The starting design is a nanobody directed at a BON domain protein from Novipirellula, and the target sequence may cover just one domain. Every structure and binding effect described here is a computer prediction, with nothing measured.

Target: MNENTIEQRLIKTLVRFGFPHLQVAVDSQGVAELIGSVATSDDRAFVASIASTTPGVTSVKNQLRVAKP

Starting nanobody: QVQLVETGGGLVQAGGSLRLSCVASGGTSRIIHIGWFRQAPGKERDFVAGIIISRGRAYYQDSVKGRFTISRDNAKNTVYLQMNSLKPEDTAVYYCKALPGDEDDPDIQYNVWGRGTLVTVSS

Modelled complex:
């Protein structure tokens, strides 16, 4: 399994923290776009913080939506 | 603009406790989440604990649940990490991190890291 790509590492991290269904795209400038749904606005902020820790990510474009209960 | 300063690191024996502090300044109204991360020699930075500033909701890595507690004092713009029952594998440089939003588009968020504080847990 190739775990060296920025996107693969990011997805693996999100799965570990309980967010297995999110979509990510990382551009050549290190901007990570996060797409999908989370349960709360707290989770939206937490996910962005975790994603931005991945080596190669300099900033996040947070497109996550908060699902209505 | 946003600056983070960690304090409270040091040498402690296994089973001991330490309390880390992260003081935020500059543009703190754009900070929604502050997290603690750690980096052991030869490893990548890994999440330890994080807190939502407005609501106090906390998140923890599984390996520290029940041993570490994150908290905040919004009047002092400070986040604390109380570390109990420390183990040698907790030895690392501990960093606090924020992801403030851009003034023009708050969905664009930029990394801000502190300089780190060393925690050494001896057996």
């Amino acid at each position: 399994m190739n775990e060296n790509t920025i996107e693969q590492r990011l997805i693996k991290t999100l799965v570990r923290f309980g967010f297995p269904h999110l979509q990510v795209a990382v551009d050549s400038q290190g901007v990570a776009e996060l797409i999908g749904s989370v349960a709360t606005s707290d989770d939206r902020a937490f996910v962005a913080s975790i994603a931005s820790t991945t080596p190669g990510v300099t900033s996040v474009k947070n497109q996550l939506r908060v699902a209505k209960p | 603009q946003v600056q983070l300063v960690e304090t409270g690191g040091g040498l402690v024996q296994a089973g001991g406790s330490l309390r880390l502090s992260c003081v935020a300044s500059g543009g703190t109204s754009r900070i929604i989440h502050i997290g603690w991360f750690r980096q052991a020699p030869g490893k990548e930075r890994d999440f330890v604990a994080g807190i939502i500033i407005s609501r106090g909701r906390a998140y923890y890595q599984d390996s520290v649940k029940g041993r570490f507690t994150i908290s905040r004092d919004n009047a002092k713009n400070t986040v604390y990490l109380q570390m109990n029952s420390l183990k040698p594998e907790d030895t690392a440089v501990y960093y606090c991190k924020a992801l403030p939003g851009d003034e023009d588009d708050p969905d664009i968020q930029y990394n801000v890291w502190g300089r780190g504080t060393l925690v050494t847990v001896s057996s």

Residues are numbered sequentially along each chain, not by an antibody scheme. The nanobody lies across a target helix running from about Asp42 to Thr53. CDR2 meets its acidic end, CDR1 its middle, and framework Phe37 and Trp113 its far end. CDR3 touches the helix too, and makes backbone hydrogen bonds to the neighbouring target strand at Val60 and Asn62. Each candidate is built on and compared with the baseline, the best design so far.

## Candidate 1

Problem: For I52N+K97Y, which way does predicted binding move?

Solution: Sharply downward. In the baseline, binder Ile52 rests against target Asp42, and binder Lys97 hydrogen-bonds to target Ser52 and the backbone of Ser49. The candidate has no reliable modelled placement. Tyrosine may be a poor stand-in for lysine's flexible hydrogen-bond donor, but either substitution could be responsible.

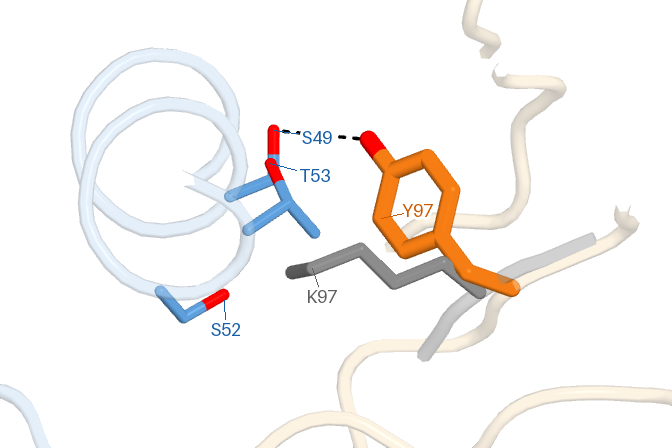
K97Y beside target Ser49, Ser52 and Thr53, with the old side chain gray, the new one orange and target residues blue. Only one of the repeated predictions is pictured each time, with dashes for its possible hydrogen bonds; only those that persist from model to model count as bonds in the text.

## Candidate 2

Problem: How is predicted binding affected by H33Y+Y110L?

Solution: Very negatively. Binder His33 starts out touching and hydrogen-bonding to target Ser49, while binder Tyr110 lies against target Ser59. With both replaced, the binder's position becomes uncertain. A longer ring at 33 might crowd the helix, though the loss of the ring at 110 could also matter.

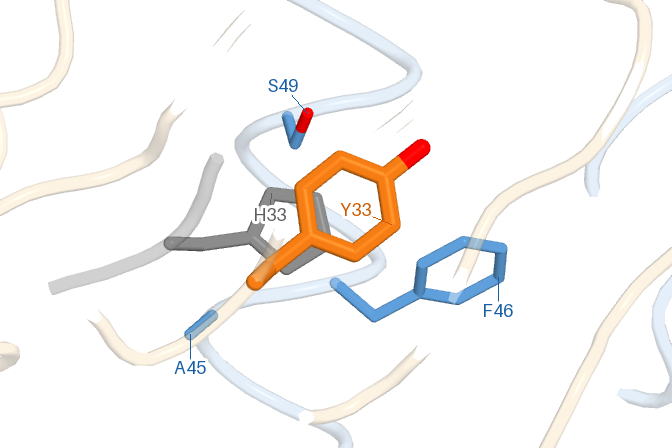
H33Y with target Ala45, Phe46 and Ser49.

## Candidate 3

Problem: Going by the prediction, would we regret ordering L99Q+Y110N?

Solution: Probably; it fares far worse. Binder Leu99 covers target Ala48 and Ser52, and binder Tyr110 covers target Ser59. No convincing complex emerges with the two amides, perhaps because these shallow patches suit less polar side chains.

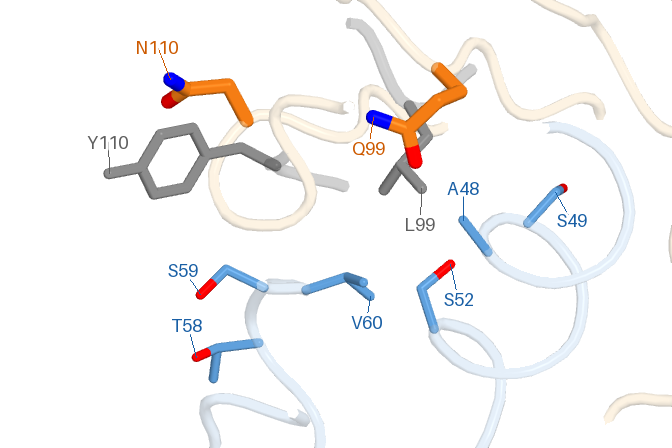
L99Q+Y110N laid onto the earlier design's pose, with target Ala48, Ser49, Ser52 and Thr58 to Val60.

## Candidate 4

Problem: In which direction does I52F+D107N shift modelled binding?

Solution: Steeply downward. A bulky ring replaces the binder isoleucine beside target Asp42, and a neutral amide replaces binder Asp107, which forms a salt bridge with target Arg44. The candidate lacks a dependable pose, so crowding and lost charge both remain possible causes.

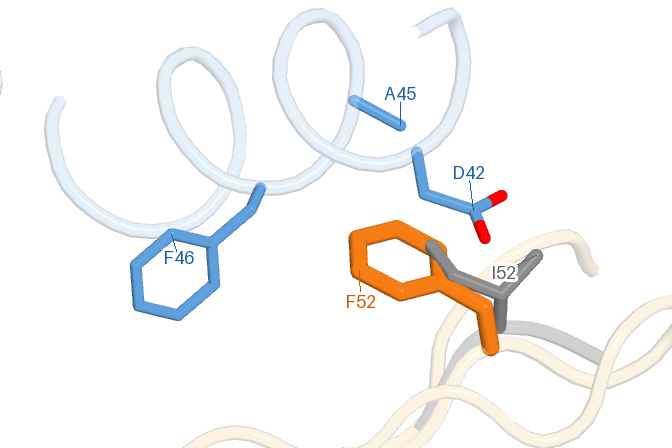
I52F with target Asp42, Ala45 and Phe46.

## Candidate 5

Problem: What does Y59L do to predicted binding?

Solution: It harms it greatly. Binder Tyr59, in CDR2, leans on target Phe46 and hydrogen-bonds to the backbone of Asp42 and Asp43 and to the Asp43 side chain. Leucine alone is enough to leave the placement unresolved, suggesting that the ring, its hydroxyl or both help seat the loop.

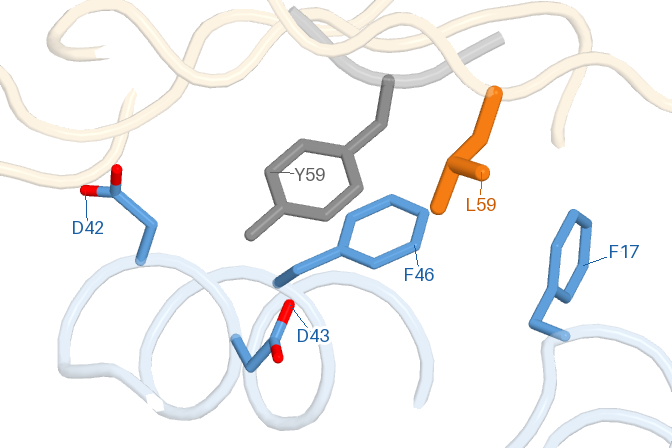
Y59L with target Phe17, Asp42, Asp43 and Phe46.

## Candidate 6

Problem: Is I52L an order we would expect to regret?

Solution: No, predicted binding improves greatly. Where binder Ile52 touches the charged target Asp42, leucine meets target Ala45 and Phe46, plausibly better partners for a hydrocarbon side chain. Binder Tyr59 also gains a hydrogen bond to target Ser49. I52L enters the baseline.

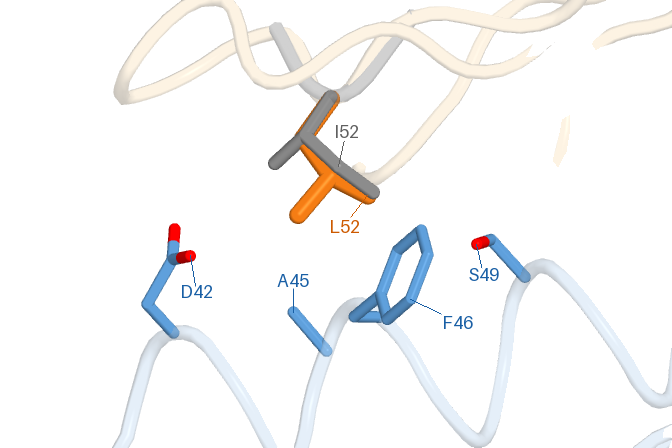
I52L with target Asp42, Ala45, Phe46 and Ser49, the old binder laid onto the new pose.

## Candidate 7

Problem: Does R57P move predicted binding up, down or neither?

Solution: Far down. In this baseline, binder Arg57 forms salt bridges with target Asp42 and Asp43 and lies against Phe46. Proline keeps no lasting contact with the target. Losing the positive charge beside two carboxylates is a likely cause, and proline may also constrain CDR2.

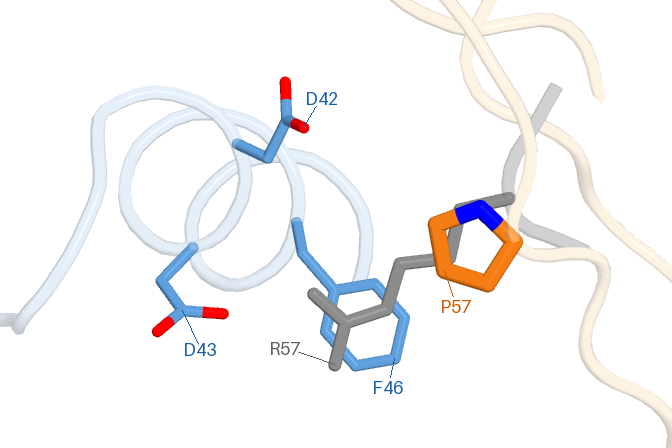
R57P with target Asp42, Asp43 and Phe46.

## Candidate 8

Problem: How does modelled binding respond to H33F?

Solution: Very badly. Binder His33 now simply touches target Ser49, and phenylalanine reaches both Ser49 and Thr53. A hydrogen bond to the backbone of target Ser52 is lost by binder Asn111 and gained by binder Lys97. The contacts do not clearly explain the drop, though a large nonpolar ring may suit these hydroxyl-bearing neighbours poorly.

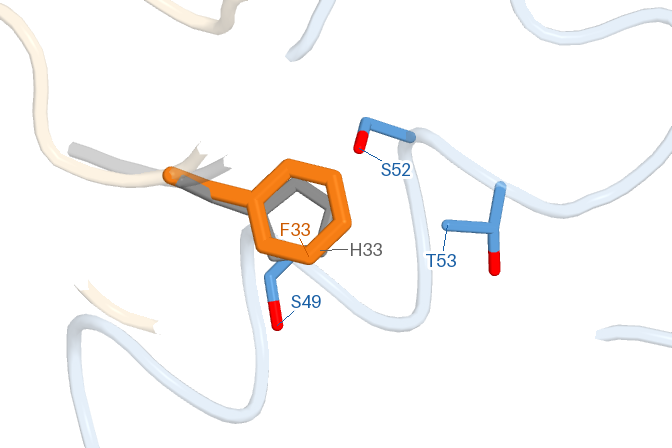
H33F with target Ser49, Ser52 and Thr53.

## Candidate 9

Problem: Would the prediction make us regret ordering L99Y+D107I?

Solution: Probably; binding comes out much worse, with no trustworthy pose. Tyrosine adds bulk where binder Leu99 fits against target Ala48 and Ser52. Isoleucine cannot make binder Asp107's salt bridge to target Arg44, although its backbone could in principle still pair with Asn62. Either change might unseat CDR3.

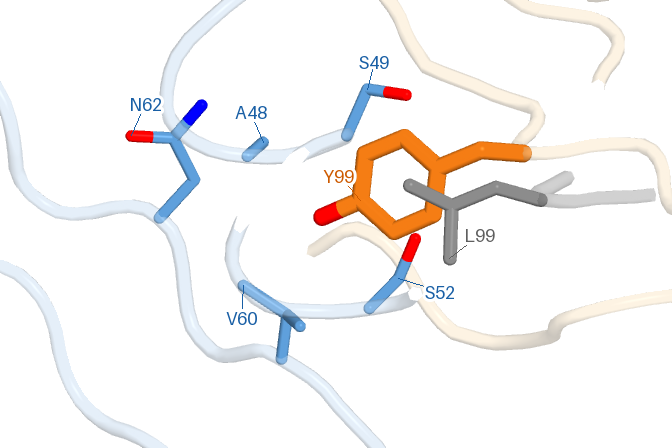
L99Y with target Ala48, Ser49, Ser52, Val60 and Asn62.

## Candidate 10

Problem: For H33N+Y59I, what is the direction of any predicted change in binding?

Solution: Strongly downward. Binder His33 touches target Ser49, while binder Tyr59 now lies among target Phe17, Phe46, Ser49 and Ile50 and hydrogen-bonds to Ser49. The candidate cannot be placed with confidence. Losing tyrosine could account for this, as with Y59L, leaving asparagine's own effect unknown.

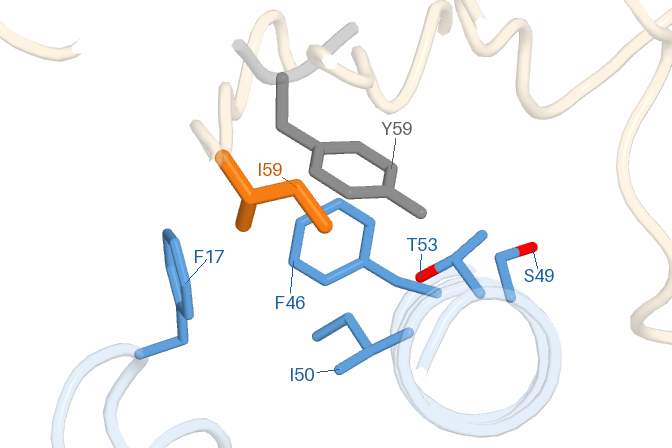
Y59I with target Phe17, Phe46, Ser49, Ile50 and Thr53.

## Candidate 11

Problem: How is computed binding affected by I32P?

Solution: Very negatively. Binder Ile32, in CDR1, touches target Ala45; proline loses that contact and the binder shifts. Binder Asp102 picks up target Arg44 and Ala45, but binder Arg57 loses its salt bridge to target Asp42, and binder Tyr59 and Lys97 lose hydrogen bonds to target Ser49 and Ser52. Proline may reshape the loop enough to disturb distant contacts.

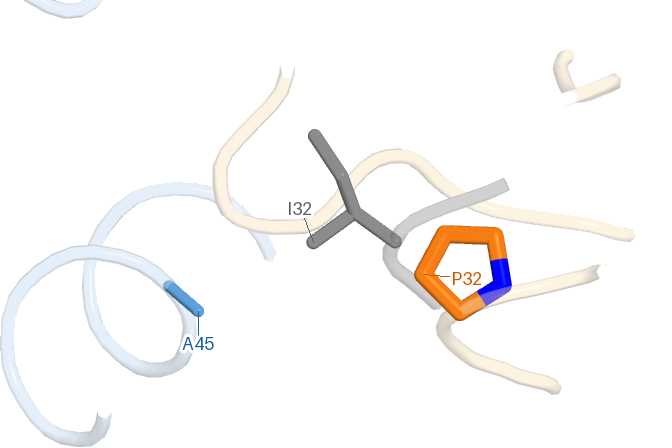
I32P with target Ala45.

## Candidate 12

Problem: Should we expect to regret ordering R57L+Q109T?

Solution: Probably; predicted binding is far poorer and the pose indeterminate. Leucine cannot replace binder Arg57's salt bridges to target Asp42 and Asp43. Binder Gln109 pairs with target Val60 through its backbone, which threonine retains, so the lost charge is the likelier, though unproven, cause.

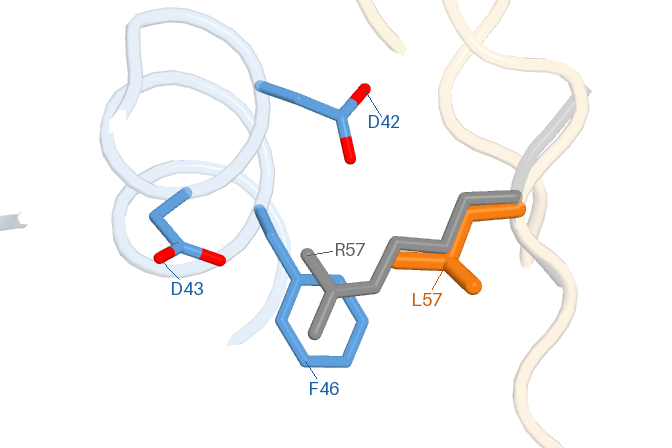
R57L laid onto the earlier design's pose, with target Asp42, Asp43 and Phe46.

## Candidate 13

Problem: Which way does R57S+N111T send predicted binding?

Solution: A long way down, with no credible placement. Serine is polar but lacks the charge and reach that binder Arg57 brings to target Asp42 and Asp43. Binder Asn111 hydrogen-bonds to the backbone of target Ser52, Val57 and Thr58, a network that threonine may not reproduce. The two effects cannot be separated.

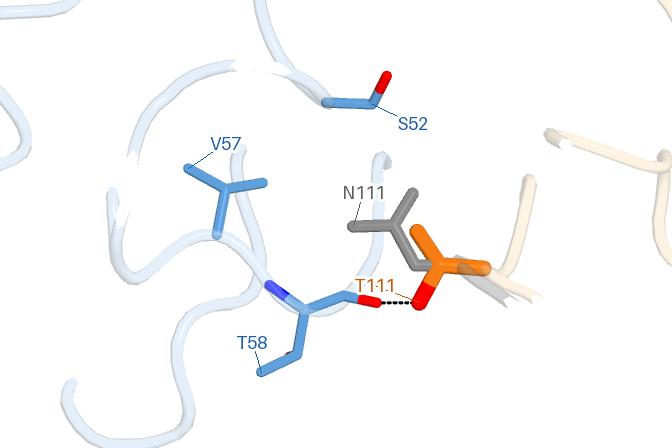
N111T with target Ser52, Val57 and Thr58.

## Candidate 14

Problem: What effect does I34T+R57I have on modelled binding?

Solution: A severely negative one, and the pose is again in doubt. Binder Ile34 has no persistent target contact, though replacing it could affect the fold. Isoleucine at 57 removes the charge facing target Asp42 and Asp43, a loss shared by every replacement of that arginine so far.

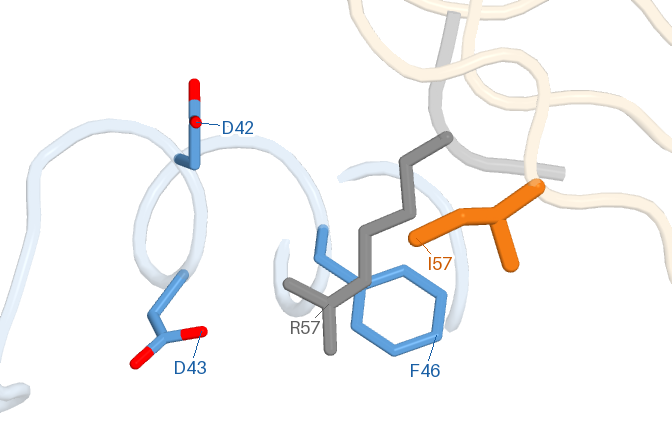
R57I with target Asp42, Asp43 and Phe46.

## Candidate 15

Problem: On predicted binding, is H33S+Q109M an order to regret?

Solution: No, it improves. Binder Ser33 hydrogen-bonds to target Ser49, which histidine only touches in the baseline. Binder Met109 keeps the backbone bond to target Val60 and adds contact with Ala48 and Asn62, while binder Leu99 loses touch with Ala48. The small hydroxyl and the flexible nonpolar chain may each help, but neither is tested alone. Both join the baseline.

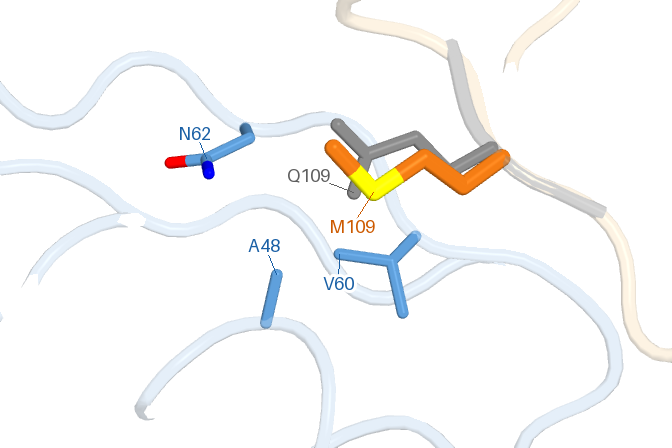
Q109M with target Ala48, Val60 and Asn62.

## Candidate 16

Problem: For P100V+G101A, does predicted binding rise, fall or hold?

Solution: It rises. Neither CDR3 position steadily contacts the target, before or after. Binder Leu99 gains contact with target Ala48 and Ser49, while binder Met109 leaves Ala48, and binder Tyr59 and Asn111 lose hydrogen bonds to target Ser49 and Val57. This mixed exchange does not explain the gain, which may come from altered loop shape. Both substitutions are carried forward.

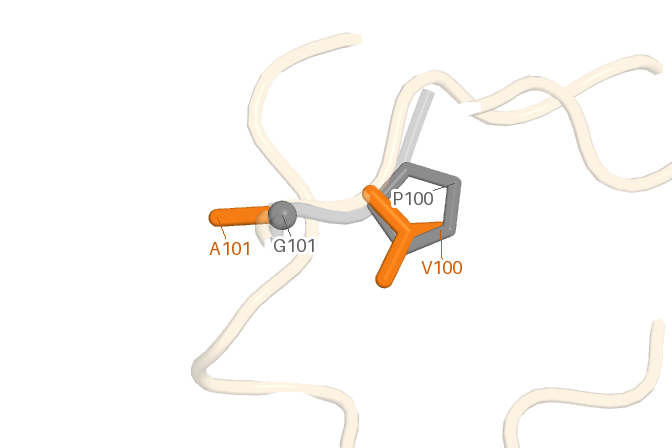
P100V+G101A, with no target residue close enough to be drawn.

## Candidate 17

Problem: How is predicted binding affected by L52V+M109L?

Solution: It isn't, really. Binder Val52 touches target Ala45 and Phe46 just as leucine does. Binder Leu109 keeps the backbone bond to target Val60, and its side chain rests on Val60 instead of Asn62. These similar nonpolar residues appear to be tolerated together, and the baseline stays.

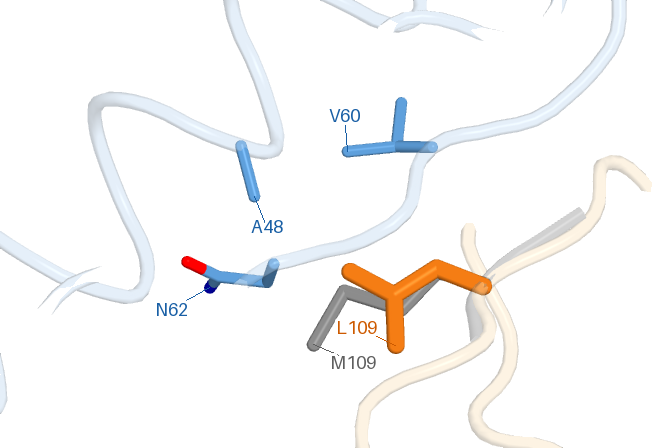
M109L with target Ala48, Val60 and Asn62.

## What the predictions favor

The best design is candidate 16, carrying H33S+I52L+P100V+G101A+Q109M. Its interface is modelled with confidence, and its predicted binding is far better than that of the start.

Final nanobody: QVQLVETGGGLVQAGGSLRLSCVASGGTSRIISIGWFRQAPGKERDFVAGILISRGRAYYQDSVKGRFTISRDNAKNTVYLQMNSLKPEDTAVYYCKALVADEDDPDIMYNVWGRGTLVTVSS

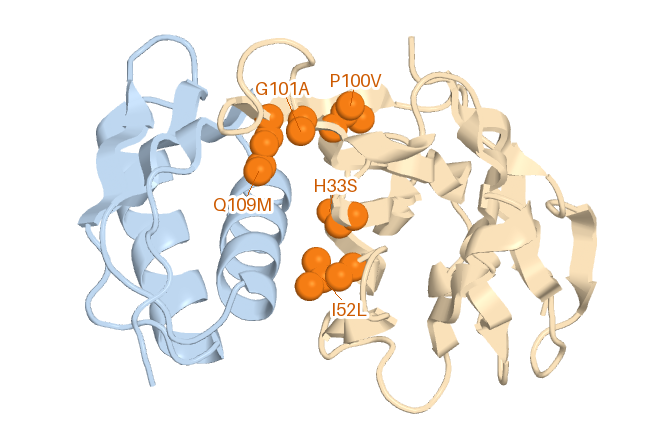
The whole final complex, with the target pale blue, the binder pale orange and side chains that differ from the start as orange spheres.

At the acidic end of the target helix, the predictions favor arginine at binder position 57, facing target Asp42 and Asp43. They favor tyrosine at 59, against target Phe46 and Ile50, and a modest aliphatic residue at 52 that reaches target Ala45 and Phe46. Leucine does this, as does valine alongside M109L, whereas the starting isoleucine sits by Asp42.

Further along the helix, the favored binder has Ile32 on target Ala45, a small hydroxyl at 33 for target Ser49, Leu99 over target Ala48, Ser49 and Ser52, and Lys97 and Asn111 hydrogen-bonding to target Ser52. At the strand, it keeps the backbone pairing with target Val60 and Asn62, with Asp107 facing target Arg44 and methionine or leucine at 109. Valine and alanine at 100 and 101 seem to help indirectly. Evidence on these CDR3 positions comes only from paired substitutions, so their individual preferences are less certain.

The predictions argue most directly against proline at binder position 32 or 57, phenylalanine at 33 and leucine at 59. More broadly, they disfavor giving up the positive charge at 57 or the tyrosine at 59, and suggest caution with added aromatic bulk against this helix.